Substitutions in a nanobody against the phosphatase KdsC

The surface this nanobody covered on bacterial KdsC (3-deoxy-D-manno-octulosonate 8-phosphate phosphatase) brought together both ends of the target chain: the N-terminal tail and first helix, the C-terminal helix, and a neighbouring short helix and loop. All structures and outcomes here were computed, so a prediction rather than an assay decided each ranking.

Target sequence: MYNGLTERARAIRMVITDCDGVLTDNGVYYGAEGEILKRFSIRDGMGVERLRTLAGIATGIVTGEQSPSIRRRAEKLGIEECHLGISDKAAVLQSIACRRTLPLAAIAYIGDDINDLGAMSLAGLCACPTDALPEVKNRADFICTQAGGHGAFREFAELILAAHIKS

Starting nanobody: QVQLVESGGGLVQAGGSLRLSCAASGITVSDFNMAWYRQDPGKQRALVARINAQGYIRYDDSVKGRFTISRDNAKNTVHLQMNSLKPEDTAVYYCNAPDFPKLEDYWGQGTQVTVSS

Residues were numbered sequentially along each chain, without an antibody scheme. Every substitution was made in the binder, on the incumbent, meaning the best design so far.

The first variant was L103A in CDR3, where the leucine lay against target A162, A163 and K166. It ranked better and became the incumbent. Alanine kept the A163 contact and a backbone hydrogen bond to target R10, while binder Y37, P101 and D105 gained hydrogen bonds. The smaller side chain may have let the loop settle more closely.

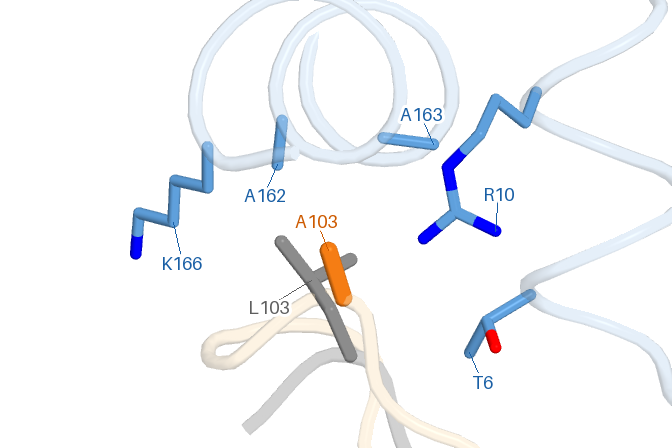
L103A beside target R10, A162, A163 and K166, with the old side chain gray, the new one orange and target residues blue. The close-ups each come from a single predicted structure, whose polar contacts are dashed; the description keeps to bonds found in a majority of the models.

Y56S+R58E changed two CDR2 residues: the tyrosine rested on target K137, N138 and I143, and the arginine on the like-charged target R139. The predicted effect was strongly negative, and no reliable binding mode emerged. Glutamate should have suited R139 electrostatically, so lost packing was a plausible cause.

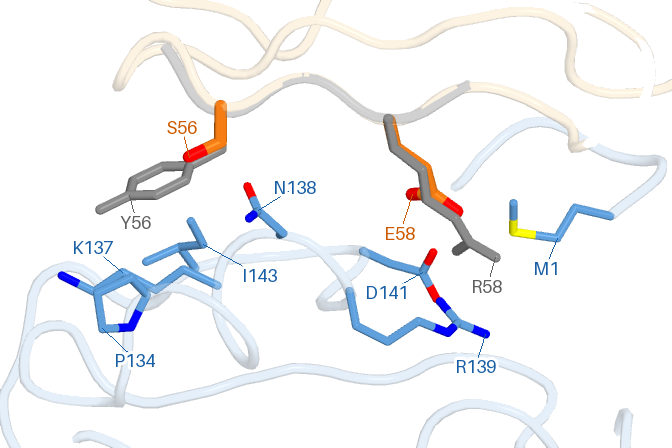
Y56S+R58E overlaid on the earlier pose, near target K137, N138, R139 and I143.

In N52L+F100Y, the asparagine had only grazed target K137 and I143, whereas the phenylalanine sat among target L5, T6, F142 and L159. The ranking was essentially unchanged, and the incumbent stayed. Leucine contacted I143 and tyrosine retained the three hydrophobic partners, suggesting that the added hydroxyl was tolerated.

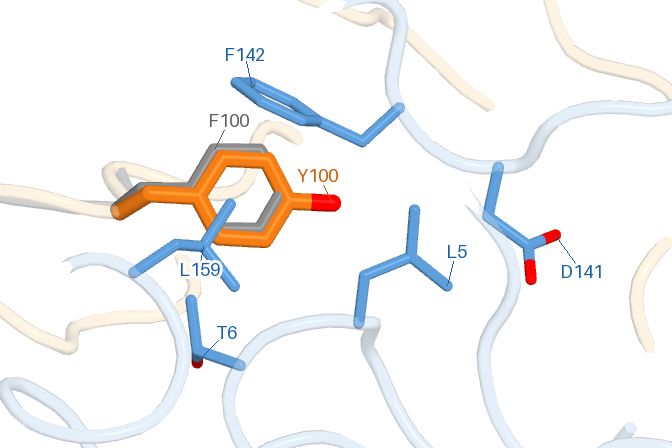
F100Y with target L5, T6, F142 and L159.

R58D+P101T replaced the arginine next to target R139 and a proline whose backbone hydrogen-bonded to target K166. This variant ranked worse. Aspartate formed a salt bridge with R139, but threonine had no lasting contact. Losing the proline's bond or its rigidity may have outweighed the better charge match.

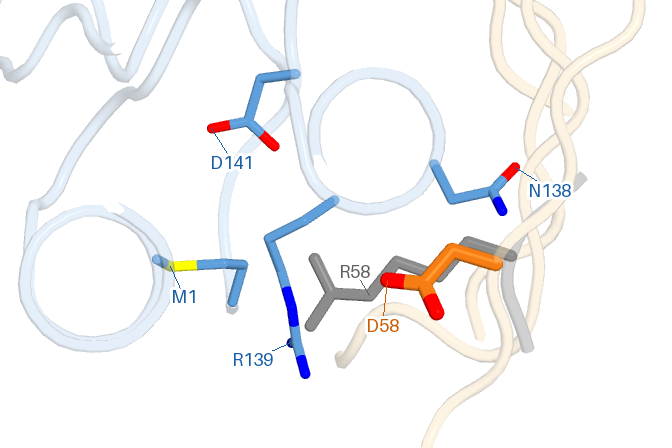
R58D with target N138, R139 and D141.

D99Q+E104N neutralized two CDR3 acids that only brushed target T6. It ranked far worse, and the binder could not be placed with confidence. Such light contacts did not explain the drop, though either acid might have supported the loop's shape.

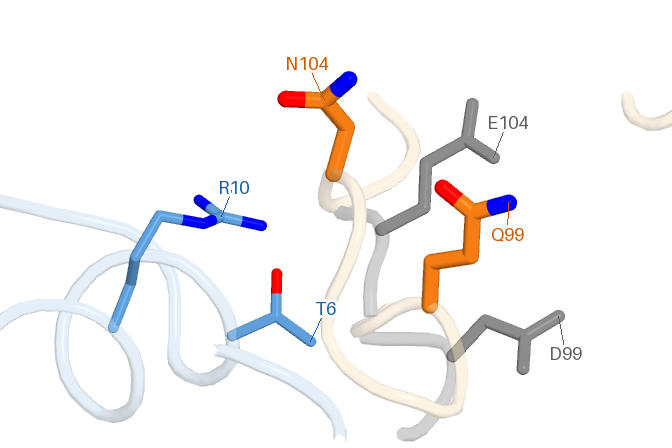
D99Q+E104N overlaid on the earlier pose, near target T6 and R10.

F100L+D105E altered the ring in the target's L5, F142 and L159 patch, along with the aspartate that hydrogen-bonded to the backbone of target L5, T6 and E7. The predicted effect was positive, and both substitutions were carried forward. The new residues kept the same partners, while binder N33 regained a bond to target D141, P101 reached target L159, and E104 bonded through its backbone to target T6. An acid suits the exposed backbone NH groups at the start of a helix, and glutamate may have reached them more comfortably, but its share could not be separated from leucine's.

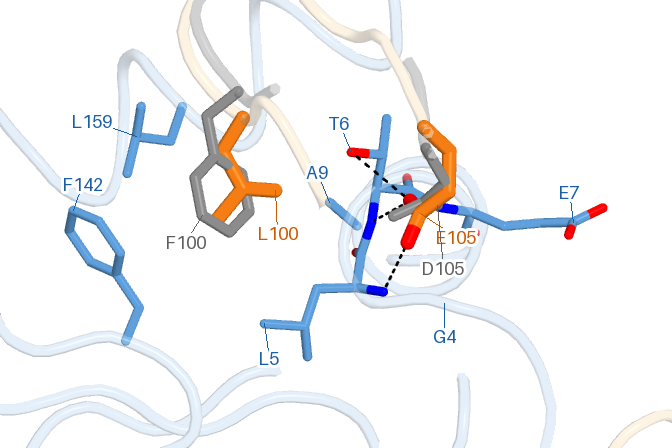
F100L+D105E with target G4, L5, T6, E7, F142 and L159.

P98A removed a CDR3 proline that leaned on target L5. The variant ranked worse. Alanine still touched L5, but contacts elsewhere disappeared, including the bond from binder N33 to target D141. The proline probably helped by restraining the loop.

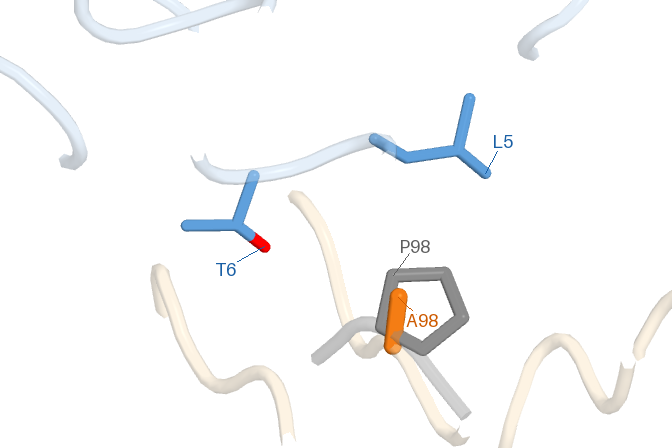
P98A with target L5 and T6.

E105S shortened the side chain that capped the target's first helix at L5, T6 and E7. The predicted effect was strongly negative, leaving no dependable pose. Serine lacks the charge and reach of either acid, so it likely could not maintain the cap.

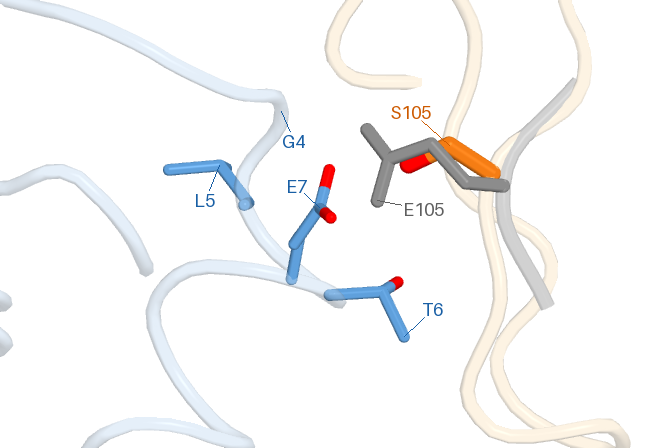
E105S overlaid on the earlier pose, near target G4, L5, T6 and E7.

L100I exchanged the leucine contacting target L5, T6, F142 and L159 for its isomer. It ranked far worse. Isoleucine kept all but T6, while the links from binder N33 to target D141 and binder P101 to target L159 vanished. Branching next to the backbone may have distorted the loop despite the unchanged size.

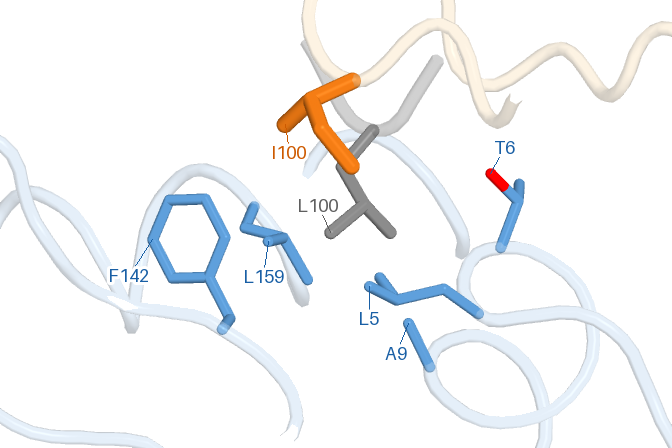
L100I with target L5, T6, F142 and L159.

L100S+P101W changed that same leucine and the adjacent proline, which touched target L159 and K166. The pair fell far below the incumbent, with no trustworthy complex predicted. Serine probably left the hydrophobic patch poorly covered, and tryptophan may also have crowded the loop.

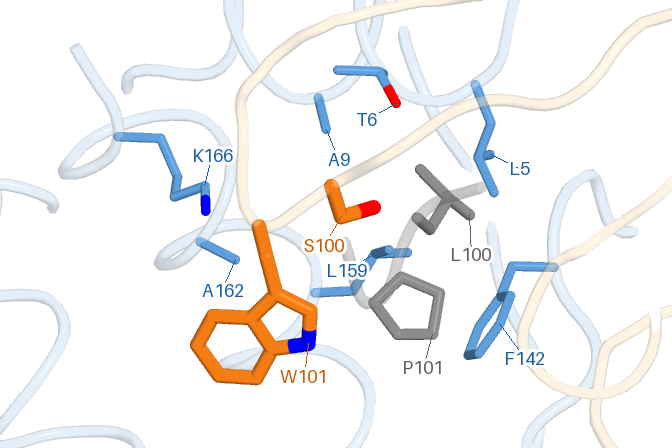
L100S+P101W with target L5, F142, L159, A162 and K166.

Y56T+D99V replaced the tyrosine lying across target K137, N138 and I143 and the aspartate at the edge of target T6. Its predicted effect was strongly negative, and the binder's placement became uncertain. Both positions had featured in earlier pairs that ranked poorly, so either could have been responsible.

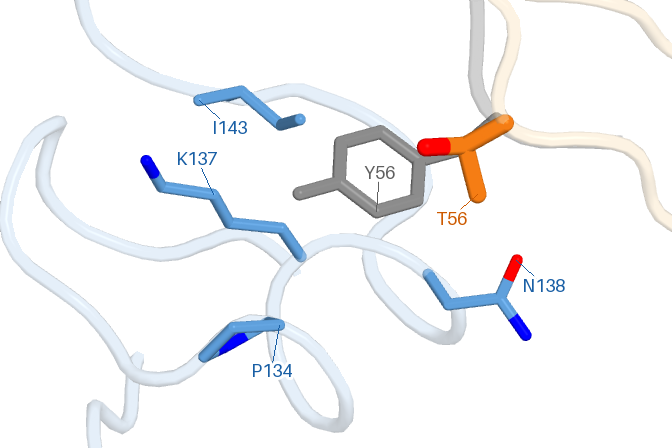
Y56T overlaid on the earlier pose, near target P134, K137, N138 and I143.

Y56Q changed only that tyrosine, with its three target partners. It ranked worse. Glutamine held on to target K137 but lost N138 and I143, suggesting that a broad ring covered this surface better than a narrow polar chain. That also fitted the serine and threonine results.

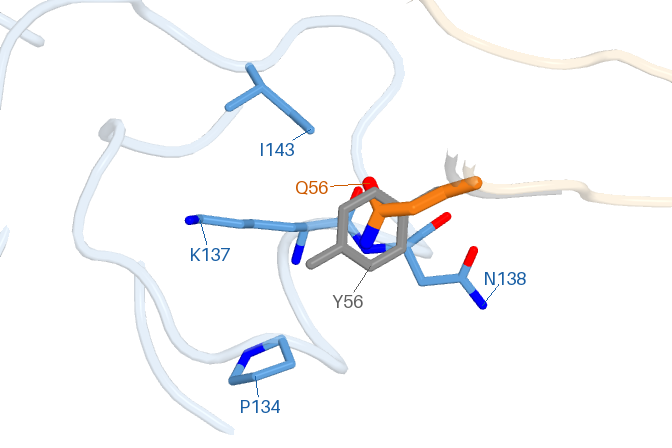
Y56Q with target P134, K137, N138 and I143.

R50T+L100M replaced a CDR2 arginine that hydrogen-bonded to the backbone of target N138 and A140, plus the leucine in the hydrophobic patch. This variant ranked better and took over as incumbent. Threonine made no persistent contact and methionine touched only target L5 and L159, so the contacts did not account for the gain. Methionine's flexibility or the removal of a positive charge near target K137 and R139 might have helped.

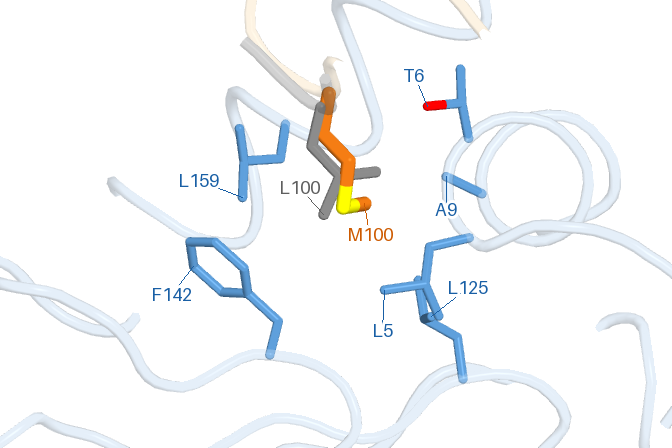
L100M with target L5, L125, F142 and L159.

I57L+P98E involved an isoleucine that skimmed target N138 and the proline on target L5. The predicted effect was strongly negative. Leucine stayed peripheral, while glutamate added hydrogen bonds to the backbone of target L5 and T6. As with P98A, losing the proline's constraint may have mattered, and the new acid may have competed with binder E105.

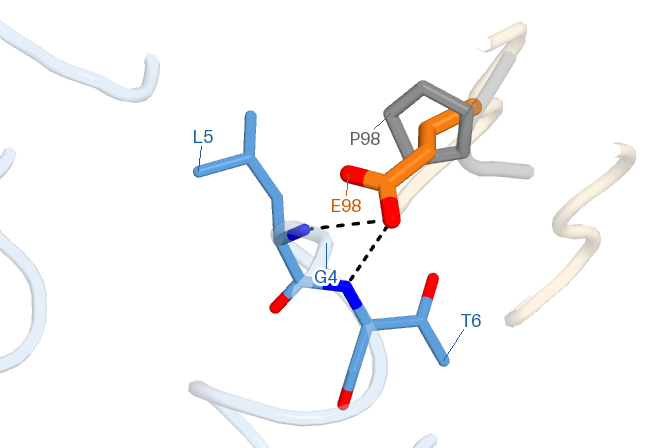
P98E with target G4, L5 and T6.

In N96I+P101Y, the asparagine had marginal contact with target G4 and the proline rested on target L159. The variant ranked far worse. Tyrosine added target F142 and a hydrogen bond to target E155, but isoleucine made no stable contact and binder L47 lost its hold on target M1. Either substitution could have shifted how the binder sat.

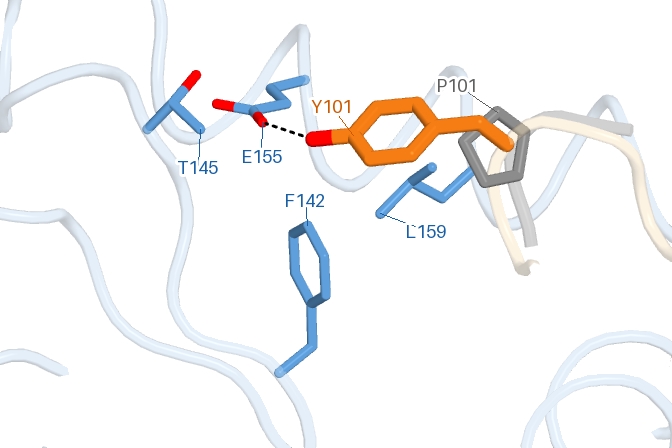
P101Y with target F142, E155 and L159.

N33Y+E105T changed the CDR1 asparagine touching target L5 and D141, together with the helix-capping glutamate. It ranked far worse and yielded no convincing pose. Given E105S, losing the acid could have been enough, which left the tyrosine's effect unknown.

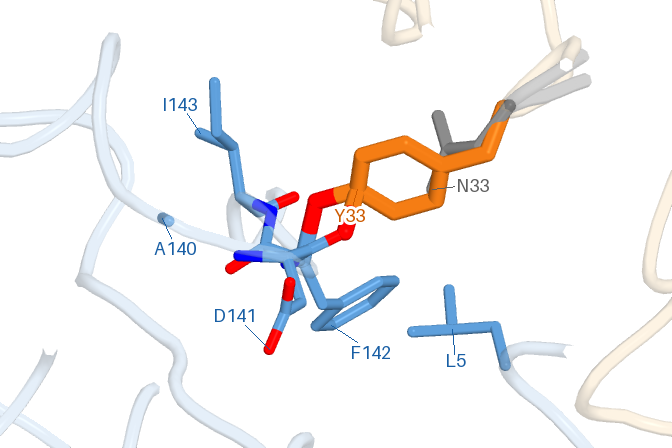
N33Y overlaid on the earlier pose, near target L5, D141 and F142.

M100F+A103S replaced the methionine on target L5 and L159 and the alanine whose backbone bonded to target R10. The predicted effect was strongly negative. Phenylalanine recovered target T6 and F142 and serine kept the bond, but binder N33, Q54 and P101 lost packing. The rigid ring may have displaced its neighbours, although serine could also have contributed.

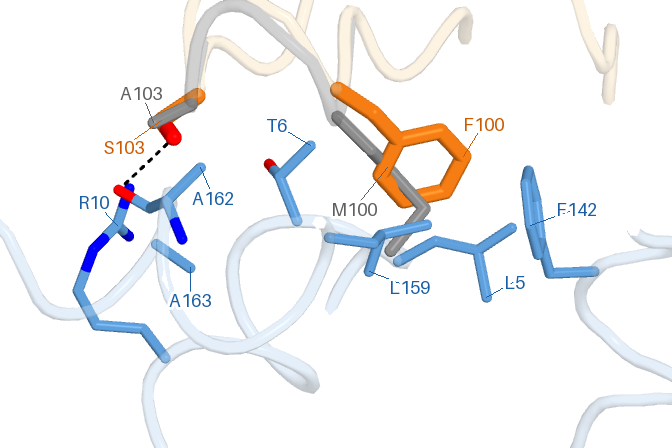
M100F+A103S with target L5, T6, R10, F142 and L159.

The best design overall carried R50T+F100M+L103A+D105E. It ranked far better than the starting nanobody, and its interface was predicted with confidence.

Final sequence: QVQLVESGGGLVQAGGSLRLSCAASGITVSDFNMAWYRQDPGKQRALVATINAQGYIRYDDSVKGRFTISRDNAKNTVHLQMNSLKPEDTAVYYCNAPDMPKAEEYWGQGTQVTVSS

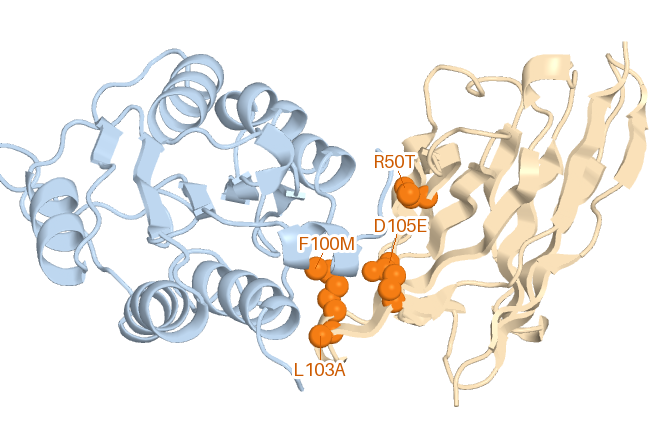
The whole final complex, with the target pale blue, the binder pale orange and the side chains that differ from the start as orange spheres.

Against this surface, the predictions favored an acid at binder position 105 to cap the target's first helix, and a hydrophobic side chain at 100 against target L5 and L159. Leucine and then methionine at 100 each appeared in an improved pair. The predictions also favored tyrosine at 56 across target K137, N138 and I143, proline at 98, a small alanine at 103 and, less certainly, proline at 101. Framework residues Y37, Q44, A46 and L47 held the target's N-terminal tail in the final model, while arginine at 50 was dispensable.

The changes to avoid, by these predictions, were short neutral residues at 105, isoleucine or probably serine at 100, and smaller polar residues at 56. Bulky rings at 101, acids at 58 and the loss of D99 also ranked poorly, though they were tried only in pairs. An added hydrogen bond or salt bridge did not rescue any variant that gave up a CDR3 proline.